The target is an HTH arsR-type domain-containing protein from Candidatus Daviesbacteria, possibly just one domain of it.

Target sequence: MKFKARCYRCFAALAAPARVQIVSLLQENARLSVLEIVKHFKLSQPTISHHLRYLEEAGILDSHKEGKRVYYHLSPICPEQECNIFE

Starting minibinder: MEEIDLEDLLKIFDDIIKAVAEILPKKDGKELIKSYKETLKKNKDKDPEEIMAELVIFMGKVAKKNKDKKIVTFIYNLMFHMYEIVEKENQ

All structures and changes in binding described here came from prediction, and none was measured.

The first design combined E22F, I71Y, I75V and I85W, and the predicted effect was strongly negative. In the starting binder, Glu22 in helix 1 lay against target Pro17. In helix 4, Ile71 covered target Val20 and Val23, Ile75 grazed target Leu14, and Ile85 had no stable partner. The mutant could not be placed reliably on the target. Tyrosine may have been too bulky at position 71, but the mutations could not be judged separately. The starting sequence remained the baseline.

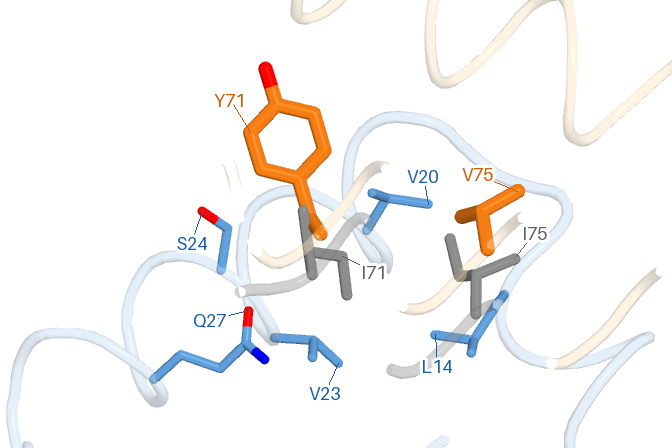
Binder mutations I71Y and I75V (old side chains gray, new ones orange) near target Leu14, Val20, Val23 and Gln27 (blue). Dashes in these pictures mark polar contacts in a single prediction; the text follows the consensus of the predictions, so the two can differ.

With I4V alone, the predicted effect was neutral, and the mutation was not kept. Ile4, in the binder's N-terminal strand, had rested on target Tyr8. Valine, one carbon shorter, only brushed target Met1 and Phe3. Binder Glu2 also left target Ala5, while binder Phe74 reached target Pro79, so small losses and gains may have cancelled.

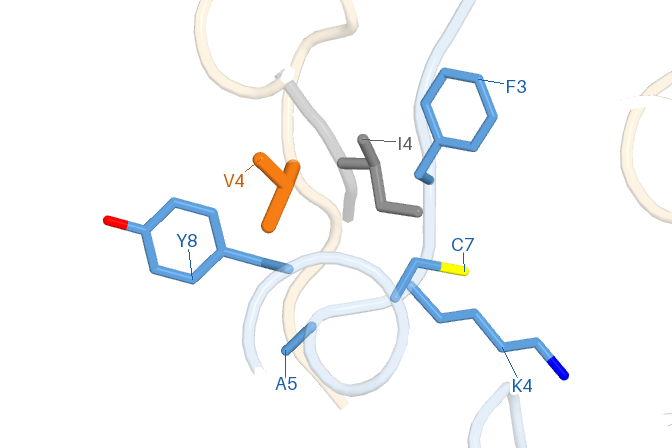
I4V on the binder, with target Phe3, Ala5 and Tyr8.

K88Y was inferior to the baseline by the score. Neither lysine nor tyrosine at this position, late in binder helix 4, held a steady contact with the target. The only new interaction was between binder His81 and target Ile85, so the contacts do not explain the decline.

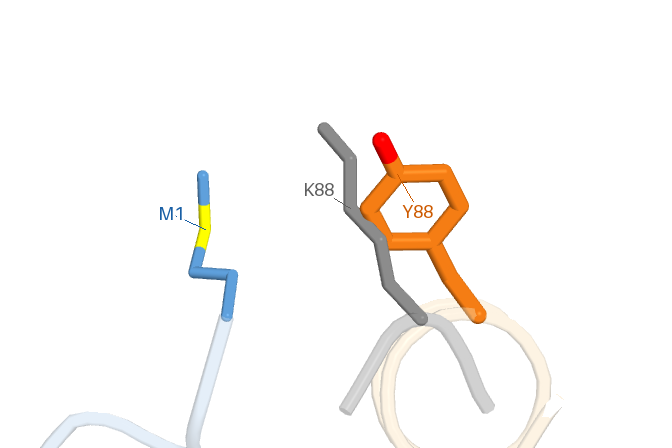
Binder mutation K88Y, shown with target Met1.

Next came I12G, with a negative predicted effect. Ile12 in binder helix 1 had nestled among target Tyr8, Phe11 and Ala12, whereas glycine hardly reached target Phe11 and Ala15. Binder Glu2 lost its contact with target Ala5, and the backbone of binder Lys70 lost its hydrogen bond to target Gln27. Removing the side chain probably left a hydrophobic patch uncovered, and glycine's flexibility may also have weakened the helix.

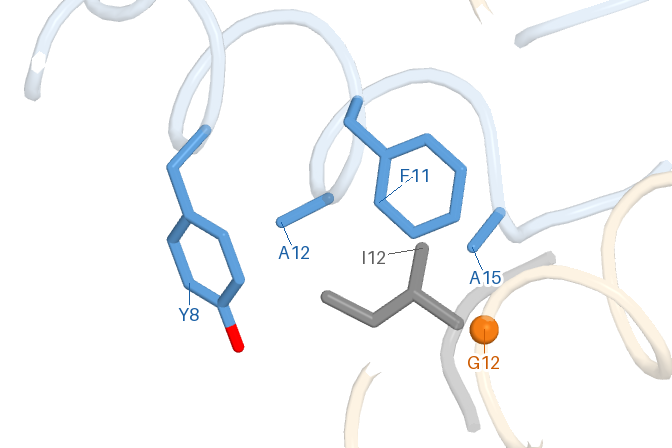
I12G on the binder, beside target Tyr8, Phe11, Ala12 and Ala15.

A design carrying E3W, D15Y, A19L and I71H was far inferior by the score. Binder Glu3 had only skimmed target Phe3, but Asp15 had touched target Ala15, Ala19 had fitted against target Pro17 and Val20, and Ile71 had met target Val20 and Val23. No dependable binding mode emerged. Larger side chains on helix 1 could have crowded the interface, and polar histidine seems a poor partner for two valines, though neither cause was isolated.

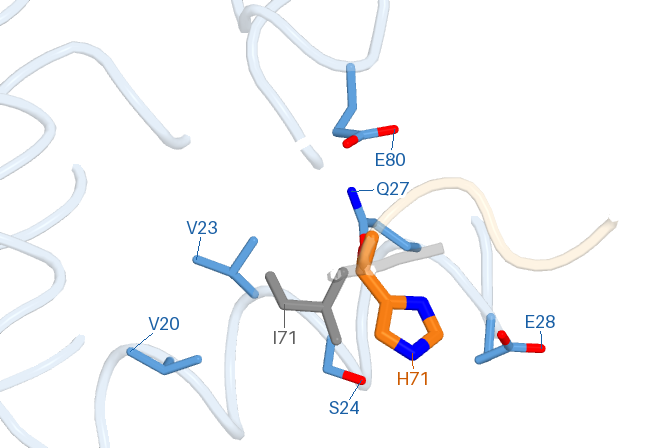
Binder mutation I71H with target Val20, Val23, Ser24 and Gln27.

For E2D, F13E, N77Q and E89K together, the predicted effect was strongly negative. In the baseline, binder Glu2 contacted target Ala5 and binder Phe13 leaned on target Phe11. On helix 4, Asn77 lightly touched target Asn84, Ile85 and Glu87, and Glu89 had no lasting contact. The new complex was too uncertain to interpret. F13E is a plausible culprit, since it put a charge where two aromatic side chains had met.

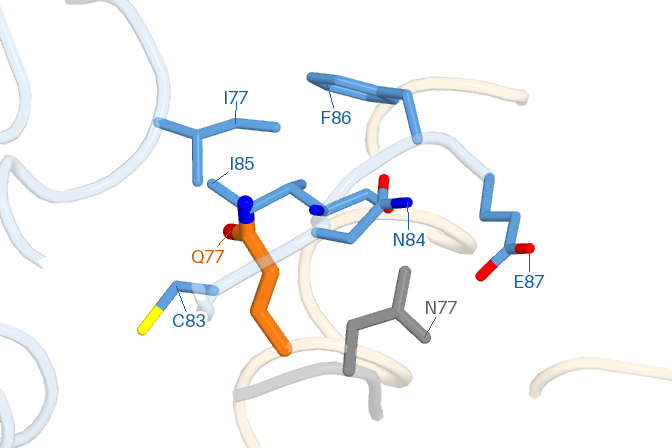
Binder mutation N77Q, overlaid on the earlier design's pose, near target Asn84, Ile85 and Glu87.

The combination of E2D, I12D, K70M and E89D was inferior by the score. It shortened two binder glutamates, removed Ile12 from the patch around target Phe11, and replaced Lys70, which had lain along target Gln27. With no trustworthy placement, the new contacts were unknown. Aspartate is costly to bury and a weak helix former, so I12D may have contributed, consistent with the glycine result.

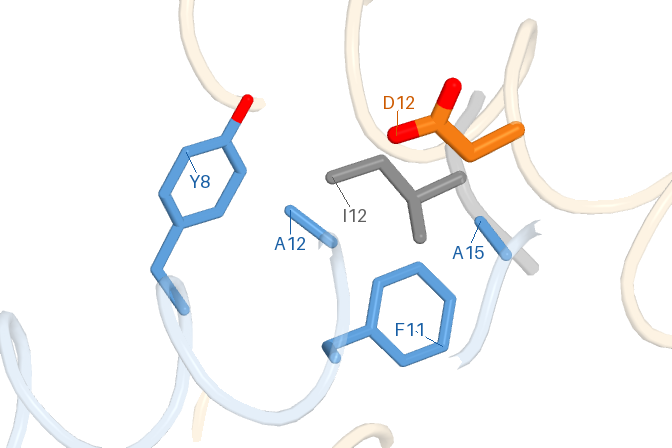
I12D on the binder, shown with target Tyr8, Phe11 and Ala12.

On its own, I71F had a negative predicted effect. The binder kept its backbone hydrogen bond from this position to target Gln27, but the side chain now met target Val20 and Ser24 instead of Val20 and Val23. Binder Ala19 also lost target Val20. New contacts elsewhere, including binder Ile23 with target Pro17 and binder Ile75 with target Leu14, did not compensate. The flat ring apparently could not settle where isoleucine had.

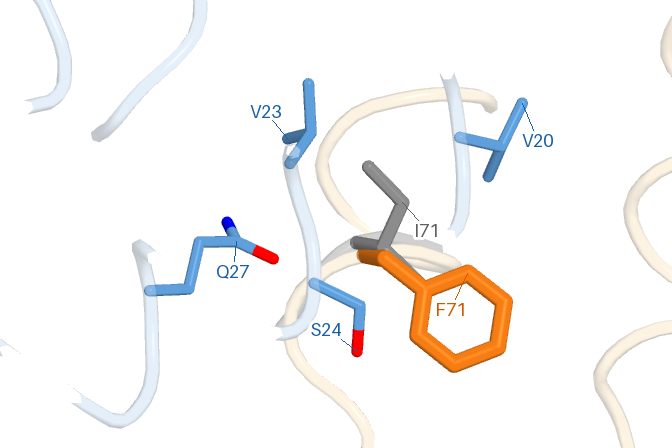
Binder mutation I71F among target Val20, Val23, Ser24 and Gln27.

I16V was superior by the score and became the new baseline. Like isoleucine before it, valine at this helix 1 position contacted target Phe11, Leu14 and Ala15. One turn along, binder Ala19 gained a contact with target Ala16, while binder Glu2 stopped packing against target Ala5. Valine keeps the branched, hydrophobic character with one carbon fewer, which may have let the helix sit more comfortably on the target.

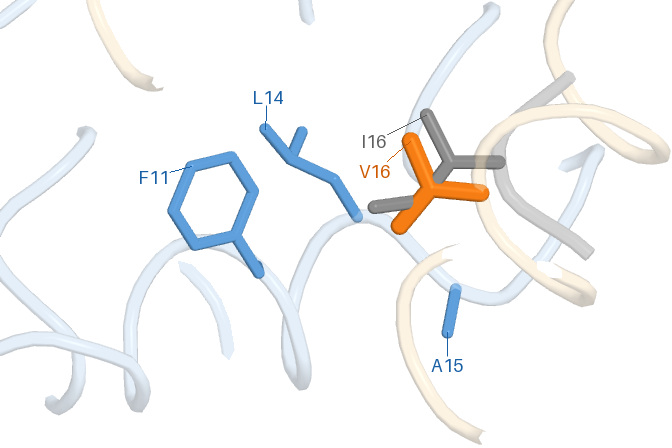
I16V on the binder, facing target Phe11, Leu14 and Ala15.

Adding E2R, I75M, L78Y and M82Y to that baseline had a strongly negative predicted effect. Binder Glu2 had shared a backbone hydrogen bond with target Ala5. The other three formed a nonpolar stripe on helix 4: Ile75 against target Leu14, Leu78 against target Cys10 and Phe11, and Met82 against target Phe3, Cys7 and Phe11. The mutant found no convincing position. Two tyrosines may have brought too much bulk and polarity to the area around target Phe11.

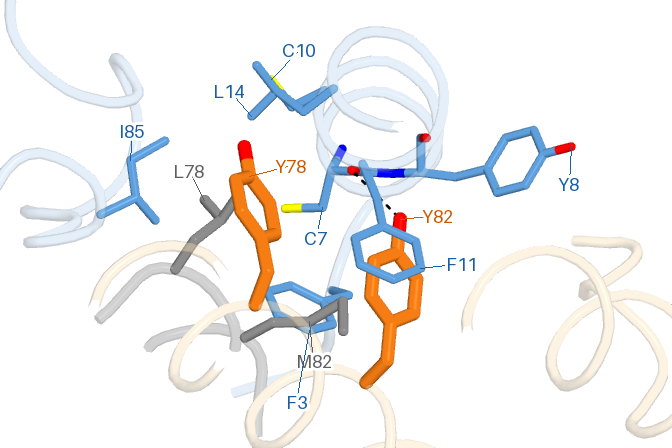
Binder mutations L78Y and M82Y near target Phe3, Cys7, Cys10 and Phe11.

The single mutation I71L was far inferior by the score. Leucine kept the backbone hydrogen bond to target Gln27 and the contact with target Val20 but, like phenylalanine, traded target Val23 for Ser24. The binder shifted, and despite a few new contacts, its Glu2 and Ile4 lost their backbone pairing with target Ala5 and Phe3. Leucine and isoleucine differ only in where they branch, which suggests that shape mattered here beyond hydrophobicity.

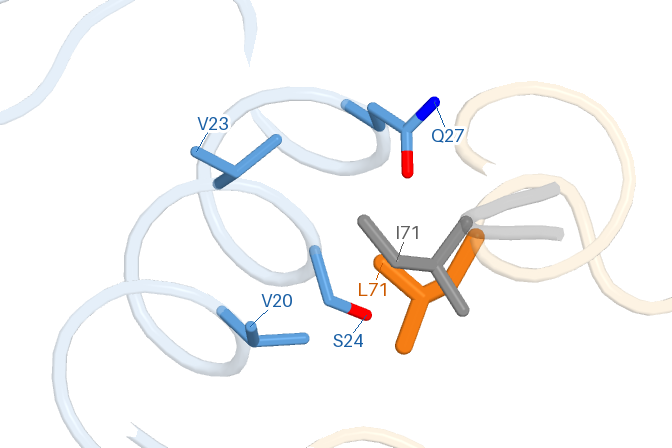
I71L on the binder, with target Val20, Val23, Ser24 and Gln27.

When A19L, E49Y, K70H and E89W were made together, the predicted effect was strongly negative. Binder Ala19 had sat against target Ala16, Pro17 and Val20, and Glu49 in helix 3 had touched target Met1. Binder Lys70 had engaged target Gln27, while Glu89 had formed a salt bridge with target Lys4. The mutant's placement was unresolved. Tryptophan cannot make that salt bridge, and leucine may not have fitted the space that alanine occupied.

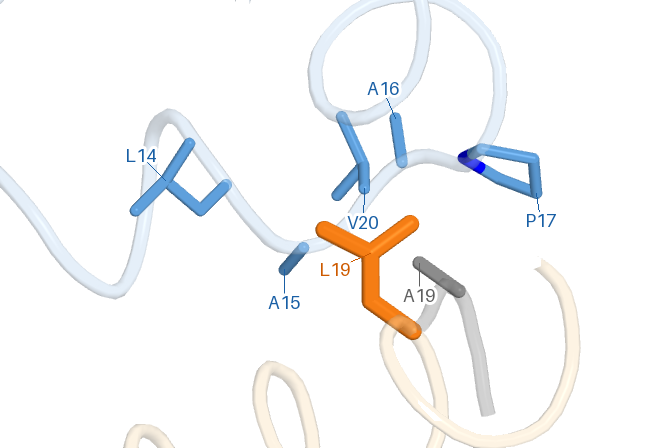
Binder mutation A19L, superposed on the earlier design's pose, beside target Ala16, Pro17 and Val20.

The set E2Q, A19K, E49Y and E89I was far inferior by the score. It altered the binder residues that had met target Ala5, Met1 and Lys4, and put a long, charged side chain opposite target Pro17 and Val20. No reliable complex was obtained. Each design that enlarged binder Ala19 fared much worse, hinting at limited room, although other mutations were always present.

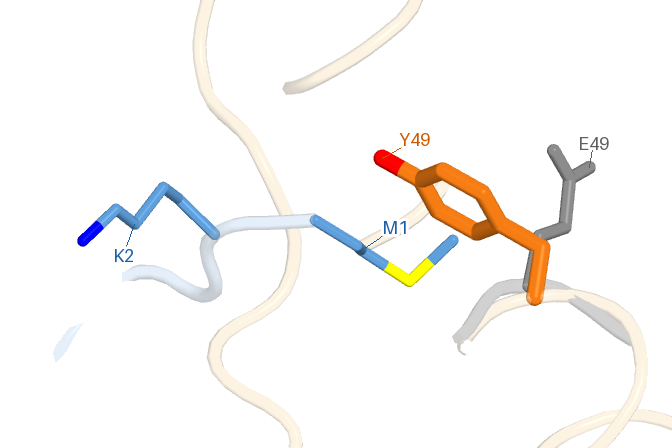
Binder mutation E49Y, laid onto the earlier design's pose, with target Met1 and Lys2.

For E3P, the predicted effect was negative. Glu3 in the binder's strand had contacted target Lys2 and Phe3, whereas proline only grazed target Lys4. The flanking binder residues, Glu2 and Ile4, both lost their backbone hydrogen bonds to the target, and binder Leu6 came away from target Phe3. Proline has a constrained backbone and no amide hydrogen, so it probably disrupted the pairing of the two strands.

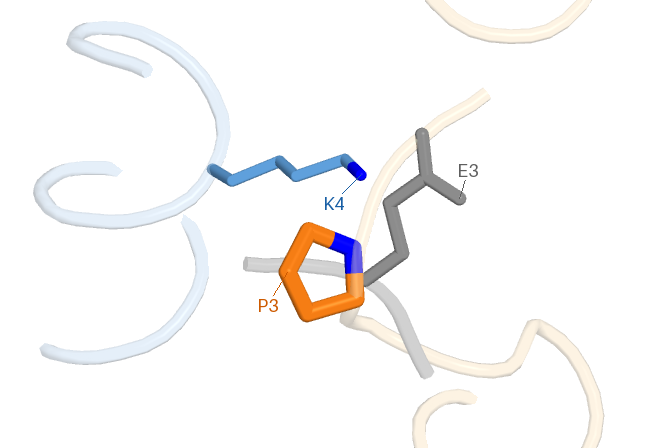
E3P near target Lys4, with the old binder laid onto the new pose.

Together, L6E, I75K, N77Q and N90L gave a design far inferior by the score. Binder Leu6 and Ile75 had made hydrophobic contacts with target Phe3 and Leu14, respectively. Binder Asn77 had no steady partner in this baseline, and Asn90 scarcely reached target Met1. The mutant could not be positioned with confidence. Placing charges at two nonpolar contacts is the likeliest explanation, though neither was tested alone.

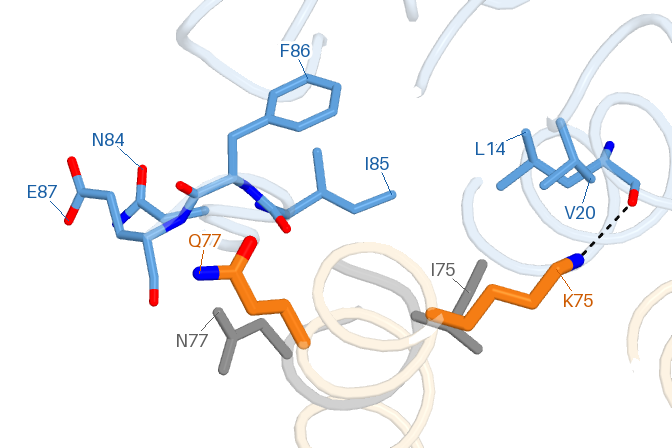
Binder mutations N77Q and I75K, with target Leu14, Val20, Asn84 and Ile85.

With E2V, I4V, I23V and I85E, the predicted effect was positive, and all four were kept. The binder's strand changed register: its backbone hydrogen bonds moved from target Ala5 to Phe3 at position 2, and from target Phe3 to Met1 at position 4. Both new valines contacted target Phe3 and Tyr8, and Val2 also reached target Ala5. Binder Glu3 gained a hydrogen bond to the backbone of target Met1, and binder Met1 settled against target Lys2 and Phe3.

Further along the binder, Glu85 lay against target Lys4, a plausible charge match where isoleucine had lacked a steady contact. Val23 only brushed target Val20 and Gln21, which Ile23 had contacted more fully. Binder Leu6 lost target Phe3, and binder Ala19 lost target Ala16. Valine's preference for strands may have favored the new pairing, but I4V had been neutral on the earlier baseline, and no single mutation can take the credit.

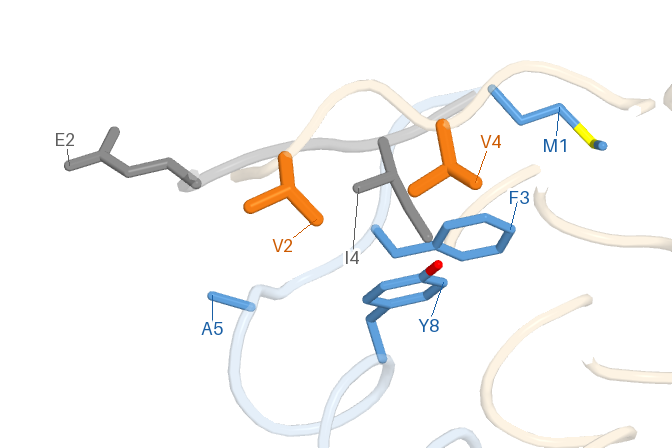
Binder mutations E2V and I4V alongside target Met1, Phe3, Ala5 and Tyr8.

That design was the best overall, carrying E2V, I4V, I16V, I23V and I85E. It was far superior to the start by the score, and its interface was predicted with confidence.

Final sequence: MVEVDLEDLLKIFDDVIKAVAEVLPKKDGKELIKSYKETLKKNKDKDPEEIMAELVIFMGKVAKKNKDKKIVTFIYNLMFHMYEEVEKENQ

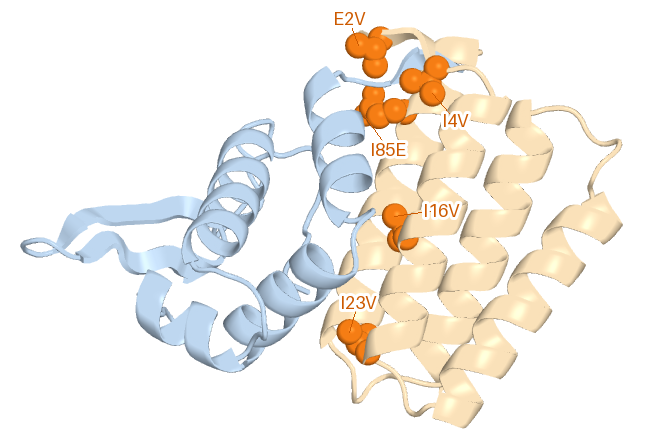
The whole final complex, with the target pale blue, the binder pale orange and side chains that differ from the start as orange spheres.

The predictions favor a binder that covers the target's hydrophobic surface around Phe11 and Leu14 with two helices. Here, binder Ile12, Phe13 and Val16 supplied one side, and Phe74, Leu78, Met79 and Met82 the other. Position 12 appears to need a substantial nonpolar side chain, while position 16 does better with valine than with isoleucine. Opposite target Pro17, Val20 and Val23, the predictions favor isoleucine at binder position 71 and, less certainly, a small residue at 19, with the backbone at 70 and 71 hydrogen bonded to target Gln27.

They also favor an N-terminal binder strand paired with the target's own, best modelled with valines at 2 and 4 against target Phe3 and Tyr8, together with binder Glu85 beside target Lys4. The clearest things to avoid in the binder are proline at 3, glycine at 12, leucine or phenylalanine at 71 and, for no evident reason, tyrosine at 88. The combined mutations also argue, more tentatively, against charges or bulky polar rings on the hydrophobic face.